User: The target is ribosome maturation factor RimM from Bacilli: MTYYRVARIVNTFGIRGQLKLIADTDFPEERFASGKTLYILKDLNSQPLASVQVAKAAIHKGTWLISFVDYDNINQVEGFKGCWLAIDESEQEELEEDSYYHHQLLGLEVVTLEGKTLGKIKEILQLGSNDVFVVQRNIPKAKDALIPFIGDVVKTVDLEAGQVKVELMEGLIDDEA

The starting antibody Fv, with heavy (HC) and light (LC) chains each numbered sequentially, is: VH: QVQLQESGPGLVKPSETLSLTCTVSGFSLKGSFLHWVRQAPGKGLEWLGVILYGGKTNYNTPFTSRLTISVDTSKNQFSLKLSSVTAADTAVYYCARQEARAIDHWGQGTLVTVSS VL: EIVLTQSPDFQSVTPKEKVTITCRASQSVGNFLHWYQQKPDQSPKLLIKHATTLQSGIPSRFSGSGSGTDFTLTINSLEAEDAATYYCQQDDGQVDTFGQGTKLEIK

Modelled complex:
């Protein structure tokens, strides 16, 4: 089984089994969610010291803190200092599939519900809770359109047709329509 | 059988140090948290602090300058010392055990009155 | 400091009725919330641990629910012996706190 790091355990915090992390993932909210299974490795080429389940994870004063189900005091977790938190290869493969989906969206044509073609997706910005499509406009010298990937705006993603249908809100583009 | 018993003077003069002992039996000190909680007459429960096997402690914020919790493993005894007491420190004092996350065993409590 | 606010402070209830007591935390405590019963002149007794888990030896008429910030203790069919003061307690932070208490009386 191959394991992929998501955090370094750098210290204990308090006496109730909390640990300070340096996150090493683009998806910390998902990777550290309550109930997720993580593996503790002394080094990345070893067998795990433990398989643990996240009880709670949150940012406290700019630092990730995590605790695990059935690890209730500092004596149980002090041996985890300096270890890696990791996911297994099935969880990692799920992430790689998500990235592949984004690559499928690049170059798709963006059209309005009325059939007006706006241009093609050249870039996807990952901004907090929603992504934003950067659409290179099909009008010479027009600025790129920034289309939020939310249900109120993006109505259809049709990979076979190569199209994304959108409902424009006022101010999303600078057209004279 | 898990047992906890508080003992100490029932009357303490203002400005002096309140000193209590909790004698414990029937469980392993390793892996246990031992708490002190108090209850003023007619009032709710107030958490004072906790000690973990090995001597590590957490104290409730208002008490950090006055409170000391300690353990003597050779006697199976835990101690509370509260310095510079006033009438506001009059309460029933409980010691209590936590083995996992919840406090699951409480002593009978001992009333300490702070009076001139 | 995590503040726990119970509601109501006091309730007079008829036997065999359903009773609910709420506890609201000032910030999320996950499931690190516990319920205690204290009868007059007695020590507190653990009823519910981890928000929902009934302690061994506690009658099944007691139940707990909730997570995060909002928690409920329920007594499904109140008995006379349930007249007591009930406290919630959190141990998610570095400092434990108790709610102010809810006193239940019969009739």
């Amino acid at each position: 089984m191959t394991y992929y790091r998501v955090a370094r355990i750098v210290n204990t915090f308090g006496i109730r089994g909390q640990l300070k992390l340096i996150a090493d993932t683009d998806f910390p909210e998902e990777r550290f969610a309550s109930g997720k299974t993580l593996y503790i490795l002394k080094d990345l080429n070893s067998q795990p010291l433990a398989s643990v389940q996240v009880a709670k994870a949150a940012i406290h004063k700019g630092t990730w803190l995590i605790s695990f189900v059935d690890y209730d005091n500092i004596n149980q977790v002090e041996g985890f200092k300096g270890c890696w938190l990791a996911i297994d290869e099935s969880e990692q493969e799920e992430l790689e599939e998500d990235s592949y989906y984004h690559h499928q969206l690049l170059g798709l044509e963006v059209v309005t519900l009325e059939g007006k073609t706006l241009g093609k997706i050249k870039e996807i910005l990952q901004l907090g809770s929603n992504d934003v499509f950067v659409v290179q406009r099909n009008i010479p010298k027009a600025k790129d359109a920034l289309i939020p990937f939310i249900g109120d705006v993006v109505k259809t993603v049709d990979l076979e047709a190569g199209q994304v249908k959108v409902e424009l809100m006022e101010g999303l583009i600078d057209d004279e329509a | 059988q898990v047992q906890l018993q508080e003992s100490g003077p029932g009357l303490v003069k203002p400005s002096e140090t309140l000193s209590l002992t909790c004698t414990v039996s029937g469980f392993s000190l390793k892996g246990s948290f031992l708490h002190w909680v108090r209850q003023a007459p007619g009032k709710g429960l107030e958490w004072l602090g906790v000690i973990l096997y090995g001597g590590k402690t957490n104290y409730n914020t208002p008490f950090t300058s006055r409170l000391t919790i300690s353990v003597d493993t050779s006697k199976n005894q835990f101690s509370l010392k509260l310095s510079s007491v006033t009438a506001a420190d009059t309460a029933v004092y409980y010691c209590a055990r936590q083995e996992a996350r919840a406090i699951d065993h409480w002593g009978q409590g001992t009333l300490v009155t702070v009076s001139s | 400091e995590i503040v726990l606010t119970q509601s109501p402070d006091f309730q007079s209830v008829t036997p065999k009725e359903k009773v609910t007591i709420t506890c609201r935390a000032s910030q999320s405590v996950g499931n690190f919330l516990h319920w205690y019963q204290q009868k007059p002149d007695q020590s507190p007794k653990l009823l519910i641990k981890h928000a929902t888990t009934l302690q061994s030896g506690i009658p099944s008429r007691f139940s707990g629910s909730g997570s995060g910030t909002d928690f409920t203790l329920t007594i499904n069919s109140l008995e006379a012996e349930d007249a007591a003061t009930y406290y919630c307690q959190q141990d998610d932070g570095q400092v434990d706190t108790f709610g102010q208490g809810t006193k239940l009386e019969i009739k």

Reply: All structures and binding outcomes here are computed predictions, with nothing measured experimentally.

User: What happens with HC G31N and HC G54D?

Reply: Predicted affinity rises, and this candidate becomes the working design. HC Gly31 in CDR-H1 only grazes target Asn73, and HC Gly54 in CDR-H2 has no steady partner. Now HC Asn31 hydrogen-bonds to target Asn73 and HC Asp54 to target Asn75. HC Tyr53 and Lys56 also gain bonds to target Asn75, and the lysine packs against target Ile15. The target's amides probably favor these polar partners, though neither replacement is tested alone.

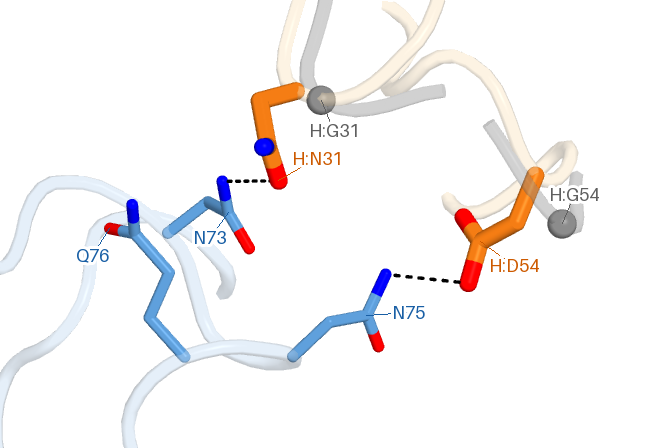
HC G31N and G54D near target Asn73, Asn75 and Gln76, with old side chains gray, new ones orange and target residues blue. These views use one predicted model apiece and draw its polar contacts as dashes; the text follows the consensus of the predictions, so the two can differ.

User: What about HC Y53T with LC F32Q?

Reply: Predicted affinity falls sharply. In the working design, HC Tyr53 hydrogen-bonds to target Asn75, and LC Phe32 in CDR-L1 lies against target Lys56. The candidate has no reliable pose, so losing the reach and surface of those rings is only a possible cause.

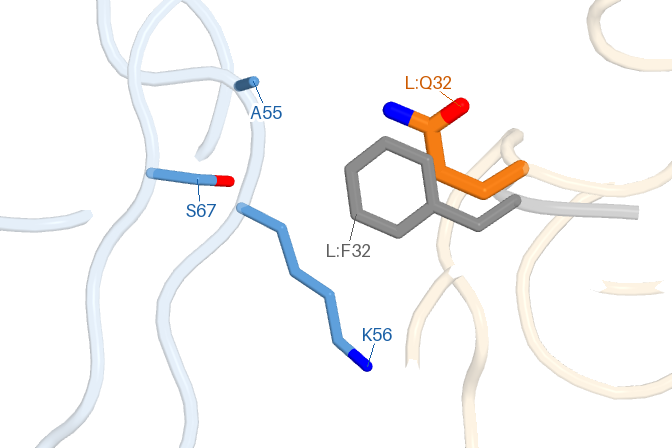
LC F32Q near target Ala55, Lys56 and Ser67.

User: And HC F33N with HC Y53R?

Reply: There is a large fall in predicted affinity, and the binder's placement becomes uncertain. HC Phe33 normally rests against target Ile15, Arg16 and Asn73, a patch that a small amide probably cannot cover. Arginine may also fail to reproduce HC Tyr53's bond to target Asn75.

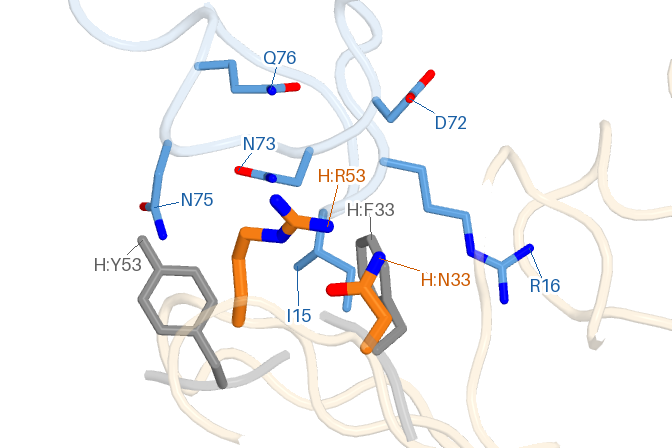
HC F33N and Y53R, overlaid on the working design's pose, near target Ile15, Arg16, Asn73 and Asn75.

User: How do HC N31T and HC K56M fare?

Reply: Predicted affinity falls steeply, with no dependable complex to inspect. Threonine may not reach target Asn73 as HC Asn31 does. Methionine could mimic HC Lys56's packing against target Ile15 and Ile74, but lacks the amino group to bond with target Asn75.

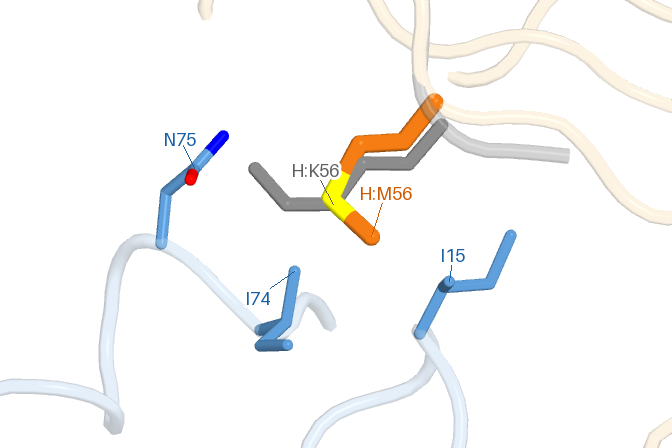
HC K56M near target Ile15, Ile74 and Asn75.

User: What do LC D92N and LC D96N do?

Reply: They bring a large fall in predicted affinity. In CDR-L3, LC Asp92 forms a salt bridge with target Lys56, and LC Asp96 with target Arg16. Asparagine keeps their size but removes the charge, suggesting that at least one bridge matters, although the new pose is unresolved.

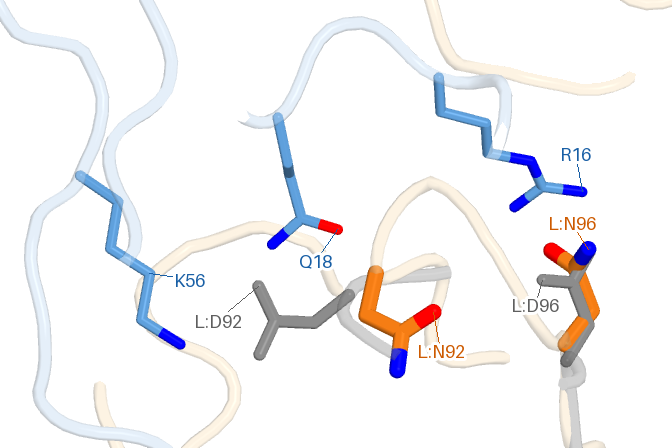
LC D92N and D96N, overlaid on the working design's pose, near target Arg16, Gln18 and Lys56.

User: How about HC N58R with LC S28T?

Reply: Predicted affinity falls. HC Arg58 contacts target Ile15 as the asparagine does, but LC Thr28 loses the backbone hydrogen bond that serine makes to target Lys56. HC Tyr53 also loses its bond to target Asn75, and HC Lys56 its packing against target Ile15. A new contact between HC Phe33 and target Asp72 apparently does not compensate.

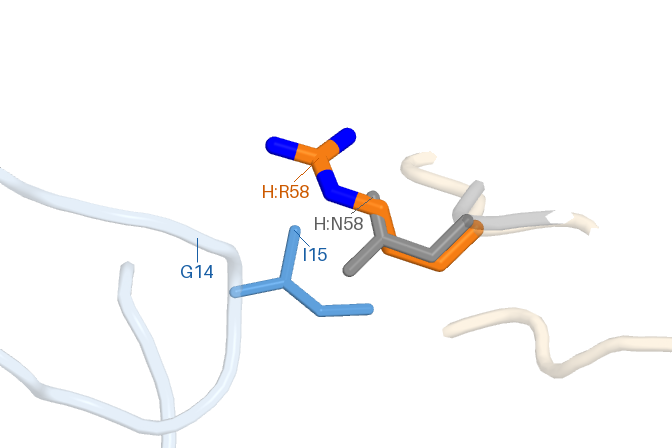
HC N58R near target Gly14 and Ile15.

User: What does LC Q94E do?

Reply: Here predicted affinity falls. Glutamate keeps glutamine's contact with target Phe13 and adds a salt bridge to target Lys61. However, the bond from LC Asp91's backbone to target Arg16 disappears, as do HC Tyr53's bond to target Asn75 and HC Lys56's contact with target Ile15. Those losses seem to outweigh the new charge pair.

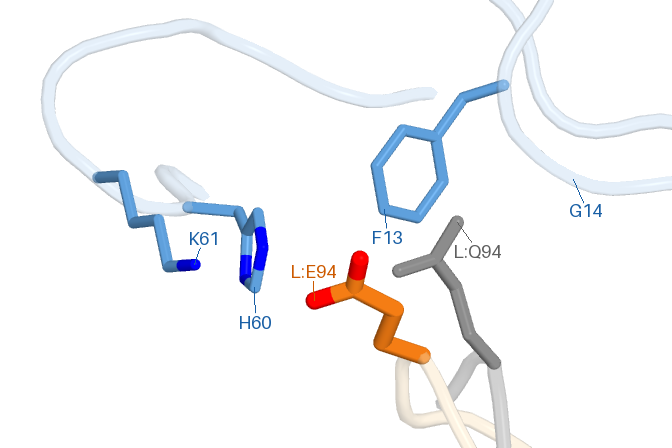
LC Q94E near target Phe13, Gly14, His60 and Lys61.

User: And HC F33L with HC R101G?

Reply: Predicted affinity falls a long way, and no trustworthy pose emerges. Leucine is hydrophobic but lacks the flat face that HC Phe33 offers target Ile15, Arg16 and Asn73. Glycine removes the CDR-H3 side chain lying against target Asp72. Either loss could be responsible.

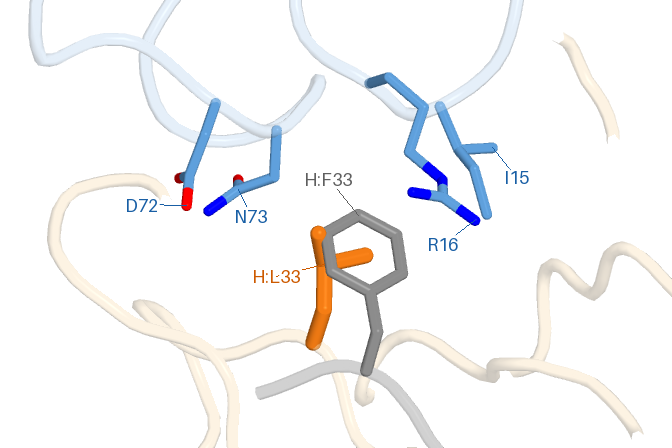
HC F33L near target Ile15, Arg16, Asp72 and Asn73.

User: What follows from HC H35Y and LC F32H?

Reply: The result is a steep fall in predicted affinity. HC His35 only brushes target Arg16, and a larger tyrosine might crowd its surroundings. Histidine offers target Lys56 a smaller, more polar ring than LC Phe32. Without a settled pose, both explanations are tentative.

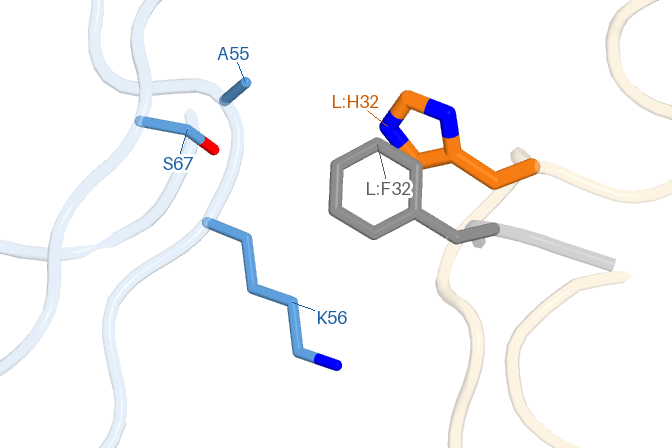
LC F32H near target Ala55, Lys56 and Ser67.

User: How does LC Q94M compare?

Reply: Its predicted affinity falls. Methionine extends the packing from target Phe13 to Gly14, and HC Phe33 gains contact with target Asp72. Yet LC Asp91's backbone again loses its bond to target Arg16, which may matter more than the added packing.

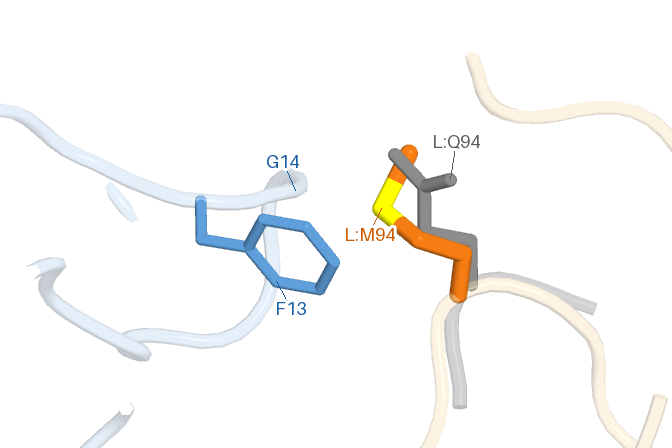
LC Q94M near target Phe13 and Gly14.

User: What about HC F33Q with LC V29Y?

Reply: Predicted affinity falls with this pair. HC Gln33 trades ring packing for hydrogen bonds to target Arg16 and the backbone of target Asp72. LC Tyr29 meets target His60, whereas valine skims target Lys56. Other contacts form, including a bond from HC Gln98 to target Arg16, but HC Asn31, HC Tyr53 and LC Asp91 lose their bonds to target Asn73, Asn75 and Arg16, respectively. The rearranged network appears to be a poorer fit.

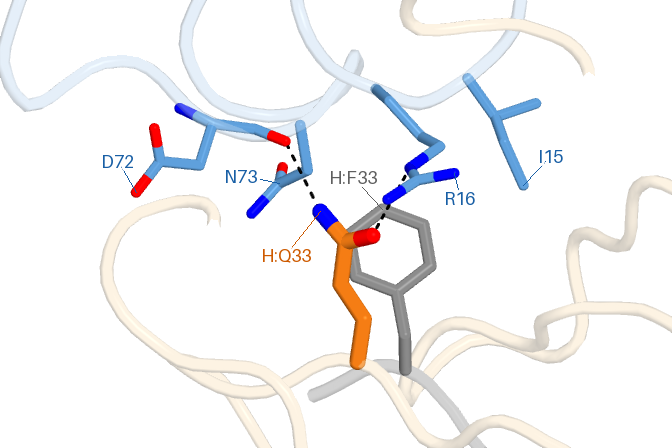
HC F33Q near target Ile15, Arg16, Asp72 and Asn73.

User: And the replacement LC D96E?

Reply: Predicted affinity falls. The salt bridge to target Arg16 survives, but that arginine's bond with LC Asp91's backbone does not. The longer acid may shift the arginine, suggesting that geometry matters alongside charge.

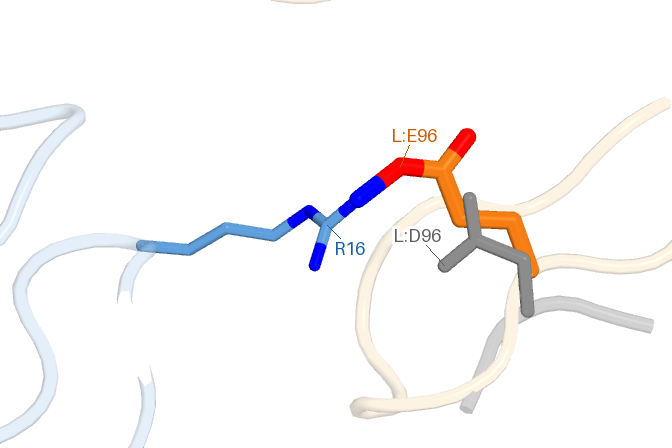
LC D96E near target Arg16.

User: What happens with HC A100G?

Reply: Predicted affinity rises, and the replacement joins the working design. Both alanine and glycine make only marginal contact with target Asp72, so the contacts do not explain the gain. Glycine may let CDR-H3 adopt a less strained shape.

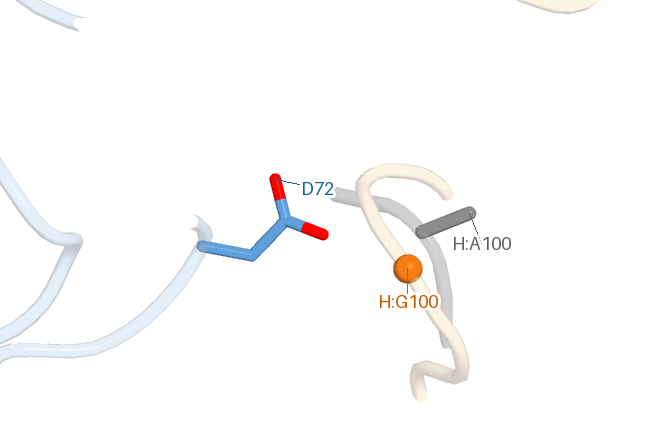
HC A100G near target Asp72.

User: How do HC V50T and LC D92P fare?

Reply: Together they make predicted affinity fall. HC Val50 grazes target Ile15 and Arg16, while threonine grazes only the latter. Proline gives up LC Asp92's packing and salt bridge with target Lys56, and LC Gln94 loses a bond to target Gln18, although HC Arg101 gains contact with target Asp72. The missing bridge is a plausible cause, but is not isolated.

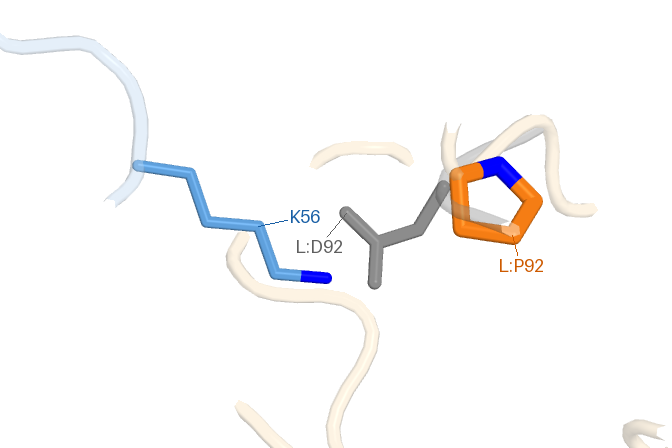
LC D92P near target Lys56.

User: What about HC F33Y with HC K56M?

Reply: Predicted affinity falls sharply, leaving no credible pose. Tyrosine adds a hydroxyl where HC Phe33 meets target Ile15, Arg16 and Asn73, while methionine removes HC Lys56's charged, hydrogen-bonding tip. HC K56M also appears in an earlier steep fall, so tyrosine cannot be singled out.

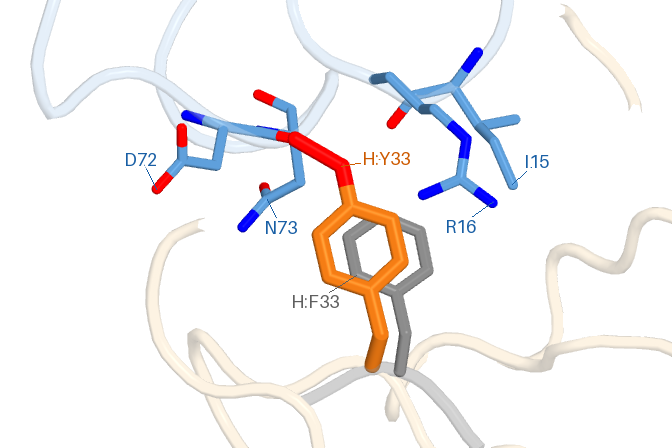
HC F33Y near target Ile15, Arg16, Asp72 and Asn73.

User: And HC G100P?

Reply: This candidate's predicted affinity falls. Proline sits against target Asp72, which glycine hardly reaches, so lost contact is not the explanation. With glycine ahead of both alanine and proline, backbone freedom may count for more than packing here.

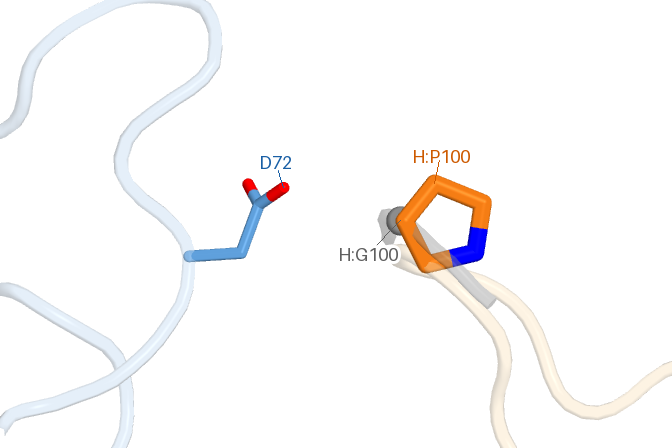
HC G100P near target Asp72.

User: What do LC D91S and LC Q94E do together?

Reply: Predicted affinity rises, and both enter the working design. LC Ser91 loses the aspartate's backbone bond to target Arg16, but LC Gly93's backbone supplies one instead. LC Glu94 keeps glutamine's bond to target Gln18, leaves target Phe13 to lie against Gly14 and Arg16, and hydrogen-bonds to target Ile15's backbone. Since LC Q94E alone lowers predicted affinity, removing a nearby negative charge may let the glutamate settle differently. However, LC D91S is never tested alone, and HC Gly100 is now present too.

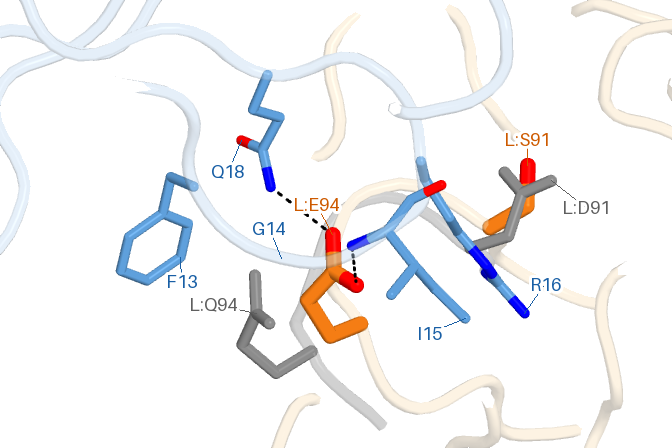
LC D91S and Q94E near target Phe13, Gly14, Ile15, Arg16 and Gln18.

User: Which candidate ranks highest overall?

Reply: The one carrying HC G31N, G54D and A100G with LC D91S and Q94E. Its predicted affinity is far above the start's, and its interface is confidently modelled.

Its sequence is: VH: QVQLQESGPGLVKPSETLSLTCTVSGFSLKNSFLHWVRQAPGKGLEWLGVILYDGKTNYNTPFTSRLTISVDTSKNQFSLKLSSVTAADTAVYYCARQEGRAIDHWGQGTLVTVSS VL: EIVLTQSPDFQSVTPKEKVTITCRASQSVGNFLHWYQQKPDQSPKLLIKHATTLQSGIPSRFSGSGSGTDFTLTINSLEAEDAATYYCQQSDGEVDTFGQGTKLEIK

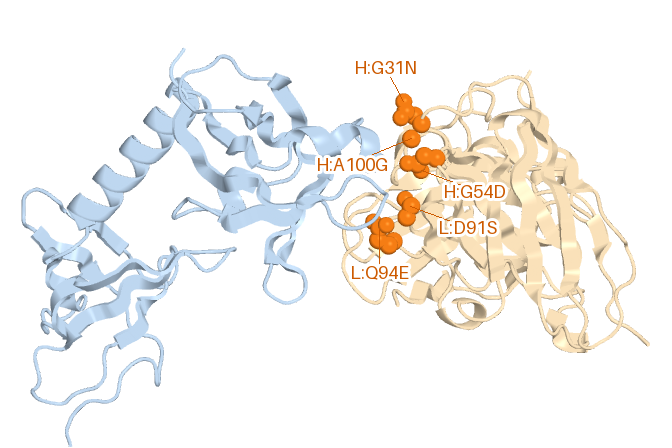
The whole final complex, with the target pale blue, the binder pale orange and side chains that differ from the start as orange spheres.

User: What does this target want from a binder?

Reply: The predictions favor hydrogen-bonding partners for target Asn73 and Asn75, supplied by HC Asn31, Tyr53 and Asp54. Beside them, they favor HC Phe33's ring against target Ile15, Arg16 and Asn73, and HC Lys56's long chain against target Ile15 and Ile74. In CDR-H3, they favor flexible Gly100 next to Arg101, which contacts target Asp72 and Arg16.

The target's positive charges are best met by short acids: LC Asp96 for target Arg16, and LC Asp92, alongside the LC Phe32 ring, for target Lys56. A CDR-L3 backbone bond to target Arg16 also seems valuable, and LC Glu94 is favored in company with LC Ser91.

The predictions argue against neutralizing both short acids, lengthening LC Asp96, stiffening HC position 100 or replacing the contacting aromatic rings, though the evidence on those rings comes entirely from paired replacements. They also disfavor adding contacts at the cost of established hydrogen bonds that go unreplaced.